Target, DNA primase from Winkia (possibly a single domain of it): MRKKGKKVPRIPADQLGVDLAELVRNLRIVTSNRRGEELWVDVSNRRQLSRVAQGYAWLLEEVADCAGLARRDLLHGTEELSDSVDGDEDLDLLAVTLLENALASDMAGLQRALEDVDIEDVDIVAEIVGEMGGHLLRLQLEPAQVREALVQVADKYDADIADVVDGVEDEDEDEAEIEDVEIEDDEEEEW

Starting minibinder: MTLYELRGELMKEFFKMQRELREARREAGSREAYREARARILSEFYDRMFKRQREVREAERAQ

Computed backbone of the complex, before any changes:
Amino acid sequence: MRKKGKKVPRIPADQLGVDLAELVRNLRIVTSNRRGEELWVDVSNRRQLSRVAQGYAWLLEEVADCAGLARRDLLHGTEELSDSVDGDEDLDLLAVTLLENALASDMAGLQRALEDVDIEDVDIVAEIVGEMGGHLLRLQLEPAQVREALVQVADKYDADIADVVDGVEDEDEDEAEIEDVEIEDDEEEEW
Amino acid sequence: MTLYELRGELMKEFFKMQRELREARREAGSREAYREARARILSEFYDRMFKRQREVREAERAQ
Repeated sequence: MRKKGKKVPRIPADQLGVDLAELVRNLRIVTSNRRGEELWVDVSNRRQLSRVAQGYAWLLEEVADCAGLARRDLLHGTEELSDSVDGDEDLDLLAVTLLENALASDMAGLQRALEDVDIEDVDIVAEIVGEMGGHLLRLQLEPAQVREALVQVADKYDADIADVVDGVEDEDEDEAEIEDVEIEDDEEEEW
Repeated sequence: MTLYELRGELMKEFFKMQRELREARREAGSREAYREARARILSEFYDRMFKRQREVREAERAQ
């Protein structure tokens, strides 16, 4: 029996022609305690940007399902982001509009928003969309919860992609333990 | 302050951080210089965000 309010089914990311492993890696990075790693952004035209935005929307909904977040909580989060954009920041408004339309499965709205993105900006807008996706998850989920959900989603799709999530090392656990010991030993801290 | 009220602050701070990234991208003289600025900007933002989330949680439990 279908639940009320369910949207038109979204095209799975592998049918979008997007590199799902890279989107999974990007979300893992932006939701982890190690934010310094560079996101992979291989977007050079509007068609690729559309695919990436739809890929993130798909992935966010799958992660939310695994983690017990309602789809409406994701959409509410995009409304909060939209309300928080400085009206003079076109790239931010474009990114949130792309993500909101993708999450709502509003393909006409997505296409109209894409027409406003200059070709020279498609890569940075794609980067912002991924960072927004991670931000939306981290407002409600701890890093470990996001990691677990990402593994589950990737594992259902392709075990090699699940390895990508595990391959993003949590260096703060290993380095923090080593660094904490060395910090507590003043003789090593000095030199 | 509650965790709900913190969400609004974090949304606004997120866009301030995004603006800093764009400025760094525009002003960097090389890809390497941008990558270094990006790592710093992202690390500072998320360290601050996680610290604020933890502080607000602890304050709510104390009340």

The site was largely helical and acidic. The binder's first helix laid M11, F14 and F15 against a hydrophobic patch including target L81, M132 and L139, while its arginines paired with surrounding carboxylates. The second helix reached the target's loop around S32 and the region around R138. All structures were computed, and every verdict on binding came from a prediction of the interface, not a measurement.

## Step 1: R19K

R19K left predicted binding essentially unchanged. In the first helix, arginine had paired with target D86 and leaned on E89; lysine paired with E89 instead. Either cation seemed to suit this acidic loop, and R19 stayed.

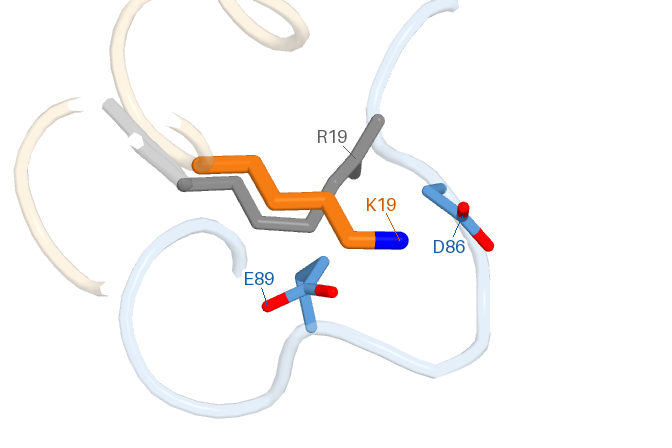
R19K near target D86 and E89, with the old side chain gray, the new one orange and target residues blue. Throughout, dashed lines are the polar contacts of just the one model drawn; only those that persist from model to model count as bonds in the text.

## Step 2: R38K/R61Y

The calculation favored R38K/R61Y, which became the working design. In the second helix, K38 kept arginine's salt bridges to target E127 and E131, while position 61 had no lasting contact before or after. Binder M11 gained packing on target G77, and binder Y46 a hydrogen bond to the target's V30 backbone. Neither mutation could be credited individually.

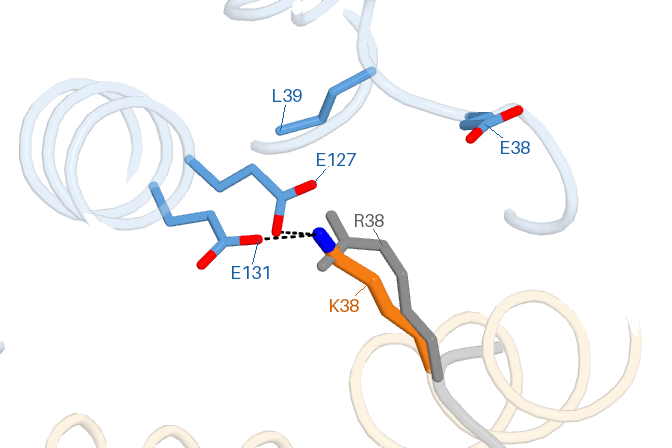
R38K with target E38, L39, E127 and E131.

## Step 3: F50Y

With F50Y, the modelled interface improved. Phenylalanine had only grazed target R138 and P143, whereas tyrosine packed on P143, although binder Y46 lost its backbone hydrogen bond. Aromatic rings sit well against proline, and the hydroxyl may have suited this partly polar edge. Y50 was carried forward.

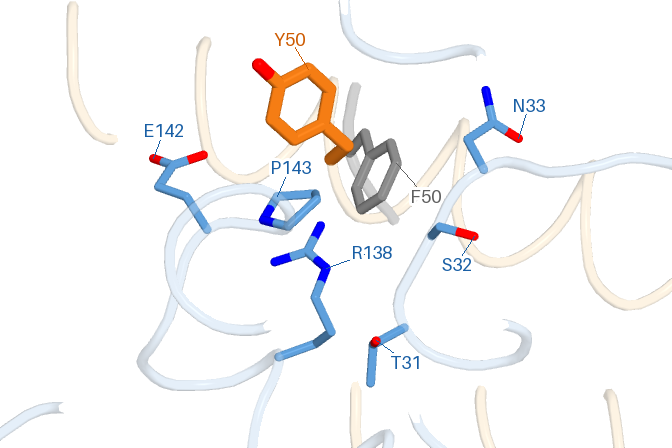
F50Y with target N33, R138 and P143.

## Step 4: R25N/R35K

R25N/R35K sharply reduced predicted binding and was dropped. Binder R25 had paired with target D123 and packed on I124; the short, neutral asparagine held neither. Binder position 35 moved from target W40 to target E38, and binder K38 lost its bridge to target E131. Losing R25's charge and reach was a plausible cause, though not isolated.

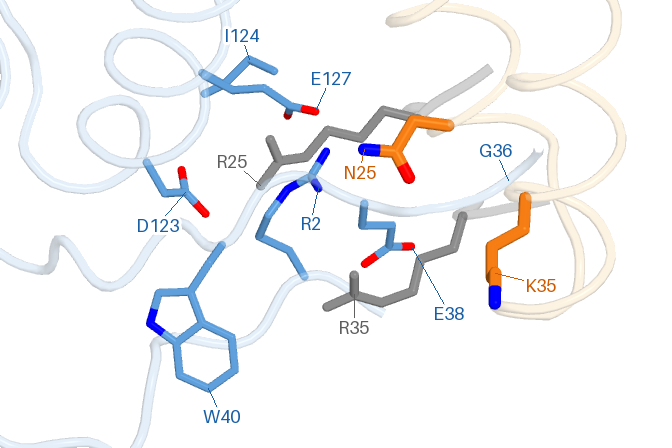
R25N/R35K with target E38, W40, D123 and I124.

## Step 5: R25H/Q53K

The modelled interface deteriorated greatly with R25H/Q53K. Histidine, shorter than arginine and mostly neutral, made no lasting target contact. Q53 had hydrogen-bonded to the backbone and side chain of target R138; lysine bonded to the R138 and L139 backbones, bringing positive charge near an arginine. Binder Y50 also left target P143. Neither mutation was kept.

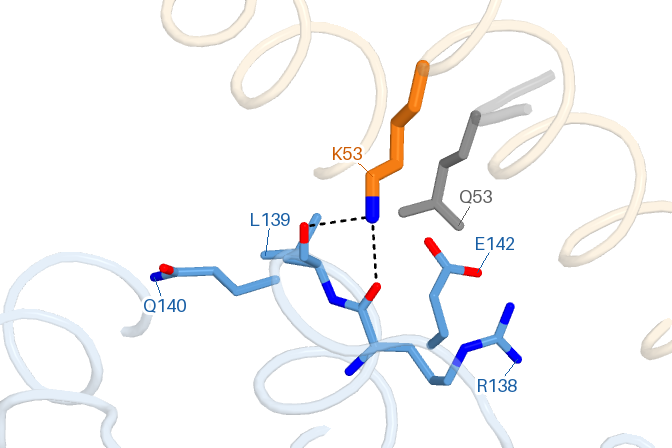
Q53K with target R138, L139 and E142.

## Step 6: M49L

M49L was disfavored by the calculation, so methionine stayed. It had spanned target H135, R138 and L139, while leucine touched only R138. Binder F45 also lost target H135, and binder M11 lost target L139. In these surroundings, the shorter, branched side chain apparently filled the space less well.

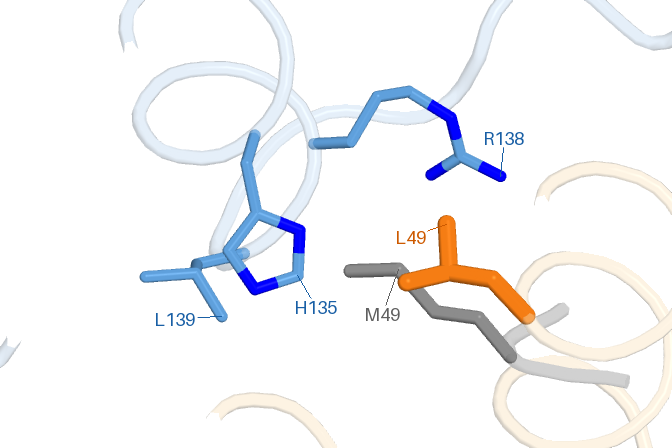
M49L with target H135, R138 and L139.

## Step 7: R25Q/Q53R

Predicted binding fell steeply with R25Q/Q53R, and the working design stood. The variant could not be placed reliably on the target, so its contacts were unknown. It removed the charge facing target D123 and added one near target R138, either of which could have hurt.

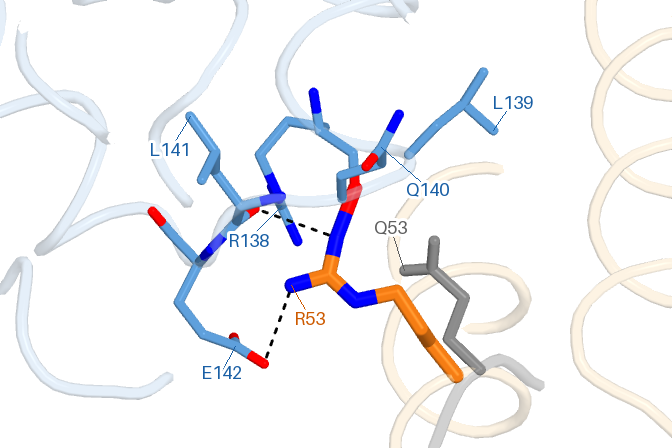
Q53R with target R138, L139 and E142.

## Step 8: Q18R/S43T

Q18R/S43T made little difference to predicted binding and was not adopted. R18 replaced a hydrogen bond to target E131 with salt bridges to D92 and E131, still packing on I128. T43, like serine, rested on target R35. However, the binder shifted, its K38 losing target E131 and its F45 losing target H135, which may have offset the gains.

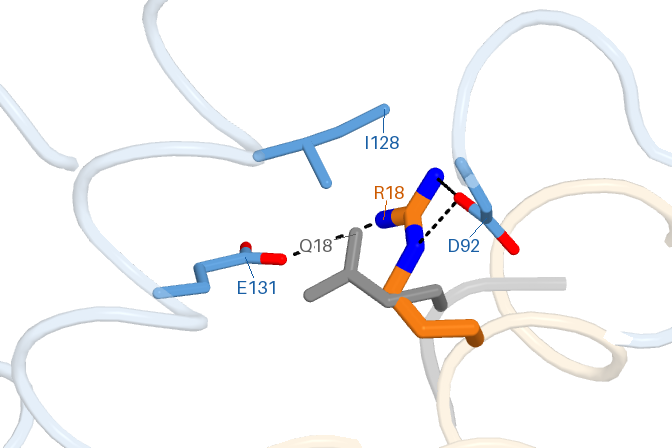
Q18R with target D92, I128 and E131.

## Step 9: R7Y/R25H

The calculation strongly disfavored R7Y/R25H, which was discarded. No dependable binding geometry emerged. Binder R7 and R25 had paired with target E80 and D123 at opposite ends of the first helix, and neither replacement offered a comparable positive charge.

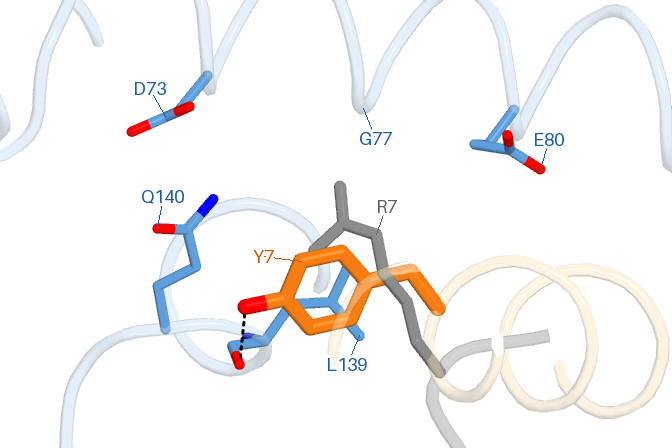
R7Y with target G77, E80 and L139.

## Step 10: F15L/Y50K

F15L/Y50K made the modelled interface much worse and was set aside. F15 had nestled among target L81, S84, V85, D92 and M132; leucine reached only S84. K50 gave up target P143 and merely brushed N33, and the binder shifted. Both changes removed aromatic packing, so their shares were unclear.

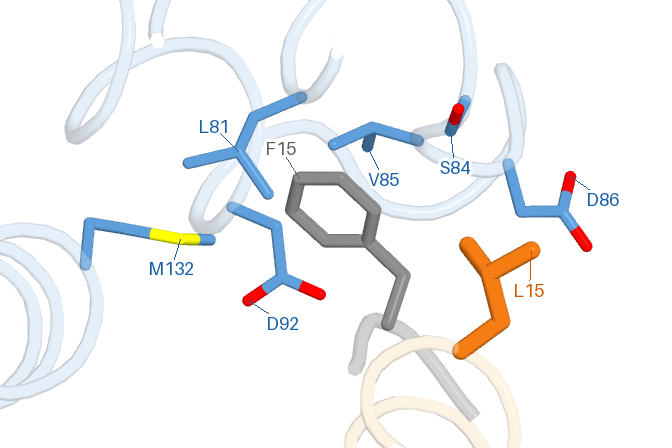
F15L with target L81, S84, V85, D92 and M132.

## Step 11: F14L/R25H

A large drop in predicted binding followed F14L/R25H, leaving the working design as it was. The binder's placement was too uncertain to read contacts. F14 had covered target E131, M132 and H135, perhaps too broad a surface for leucine, but the accompanying loss of R25 prevented a separate verdict.

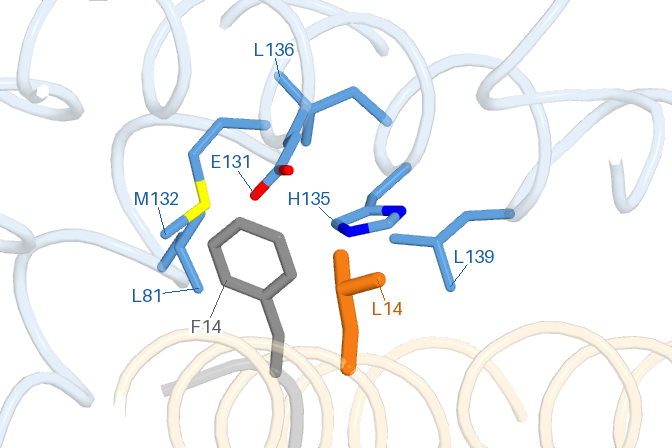
F14L with target E131, M132 and H135.

## Step 12: F15Q

On its own, F15Q was heavily disfavored by the calculation, and F15 stayed. No reliable bound arrangement was found. A polar amide presumably could not replace the ring against target L81, V85 and M132. Together with leucine's sparse contacts, this suggested a need for both bulk and hydrophobicity.

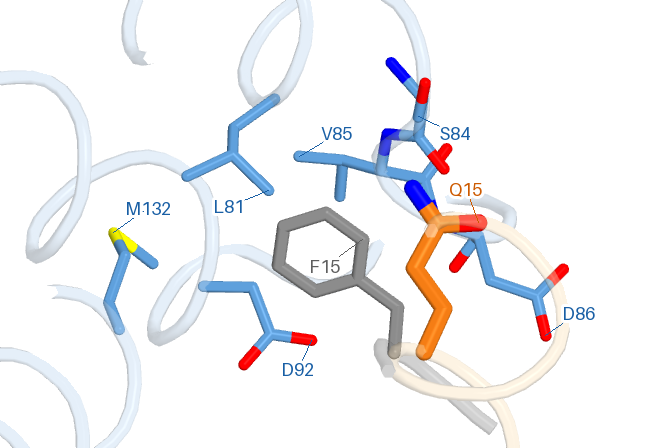
F15Q, overlaid on the working design's pose, with target L81, V85 and M132.

## Step 13: R7I

R7I greatly reduced predicted binding and was not kept. Arginine had paired with target E80 and packed on E80 and L139; isoleucine scarcely reached either, and the binder moved. The position appeared to need a long stem ending in a positive charge.

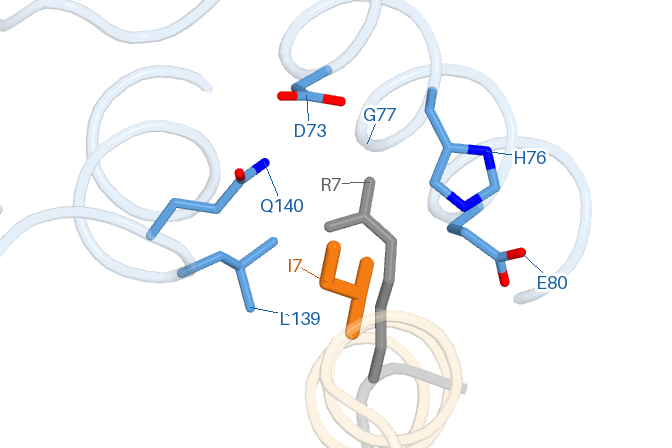
R7I with target E80 and L139.

## Step 14: Y46N

Y46N improved the modelled interface and joined the working design. Tyrosine had rested on target V30. Asparagine hydrogen-bonded to the backbones of V30 and S32 and packed on S32 and N33, while binder S43 gained a bond to the target's N33 backbone. Some packing was lost elsewhere, but a compact amide seemed to match the loop's exposed backbone better than a ring.

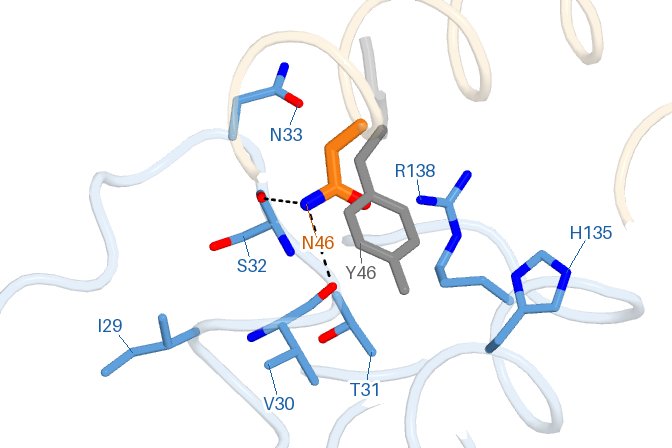
Y46N with target V30, S32 and N33.

## Step 15: K38R/N46Y

Predicted binding was much reduced by K38R/N46Y, so both reversions were dropped. R38 retained the bridges to target E127 and E131. Y46 lost asparagine's backbone hydrogen bonds and only packed on target N33; the binder shifted, and its S43 and D47 lost their bonds to N33. This pointed toward position 46, without excluding a contribution from R38.

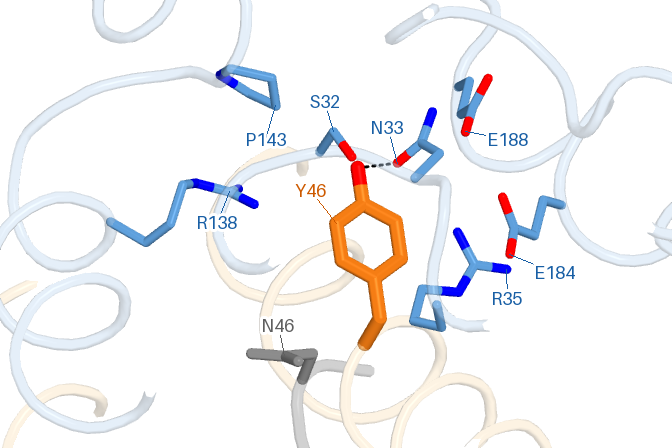
N46Y with target S32, N33 and R138.

## Step 16: L10Q/M49L

L10Q/M49L was favored by the calculation and carried forward. Q10, in the first helix, kept the backbone hydrogen bond to target H135 but lost leucine's packing on L139. L49 again touched only target R138. Elsewhere, binder R7, L42 and F45 gained packing on target E80, I29 and H135, respectively. M49L alone had been disfavored earlier, so Q10 or the intervening Y46N may have changed its effect; the contacts did not settle this.

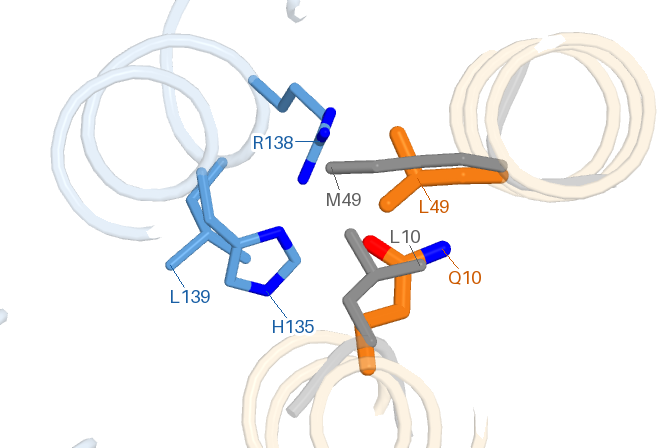
L10Q/M49L with target H135, R138 and L139.

## The resulting design and the target's preferences

The best design carried L10Q/R38K/Y46N/M49L/F50Y/R61Y, with a confidently modelled interface and predicted binding far better than at the start.

Final sequence: MTLYELRGEQMKEFFKMQRELREARREAGSREAYREAKARILSEFNDRLYKRQREVREAEYAQ

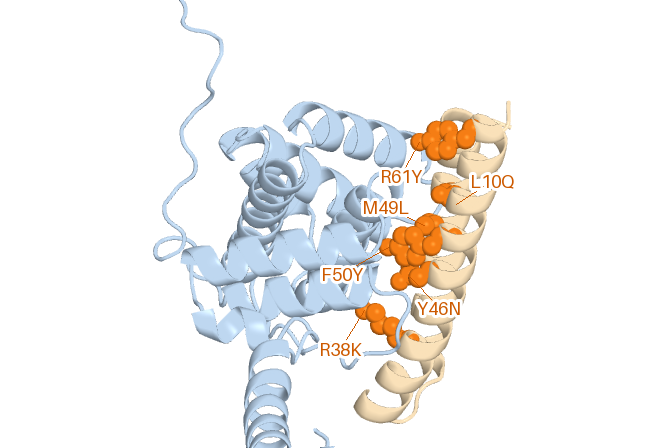
The whole final complex, with the target pale blue, the binder pale orange and side chains differing from the start as orange spheres.

The predictions favored a hydrophobic center on the binder's first helix, with M11, F14 and especially the F15 ring against the target's L81/M132 patch. Around it, they favored long cations: binder R7 at target E80, R22 at target E89 and D92, and probably R25 at target D123. Every variant lacking R25 fared much worse, though each carried another mutation. Binder position 19 accepted either arginine or lysine.

On the second helix, the predictions favored a small amide at 46 for the target's V30–S32 backbone and tyrosine at 50 against target P143, while binder K38 supplied charge for target E127 and E131. Leucine at 49 depended on context. The changes to avoid were shrinking F15 or making it polar, shortening or neutralizing R7 and R25, restoring a bulky ring at 46 and, more tentatively, replacing binder Q53 with a cation beside target R138.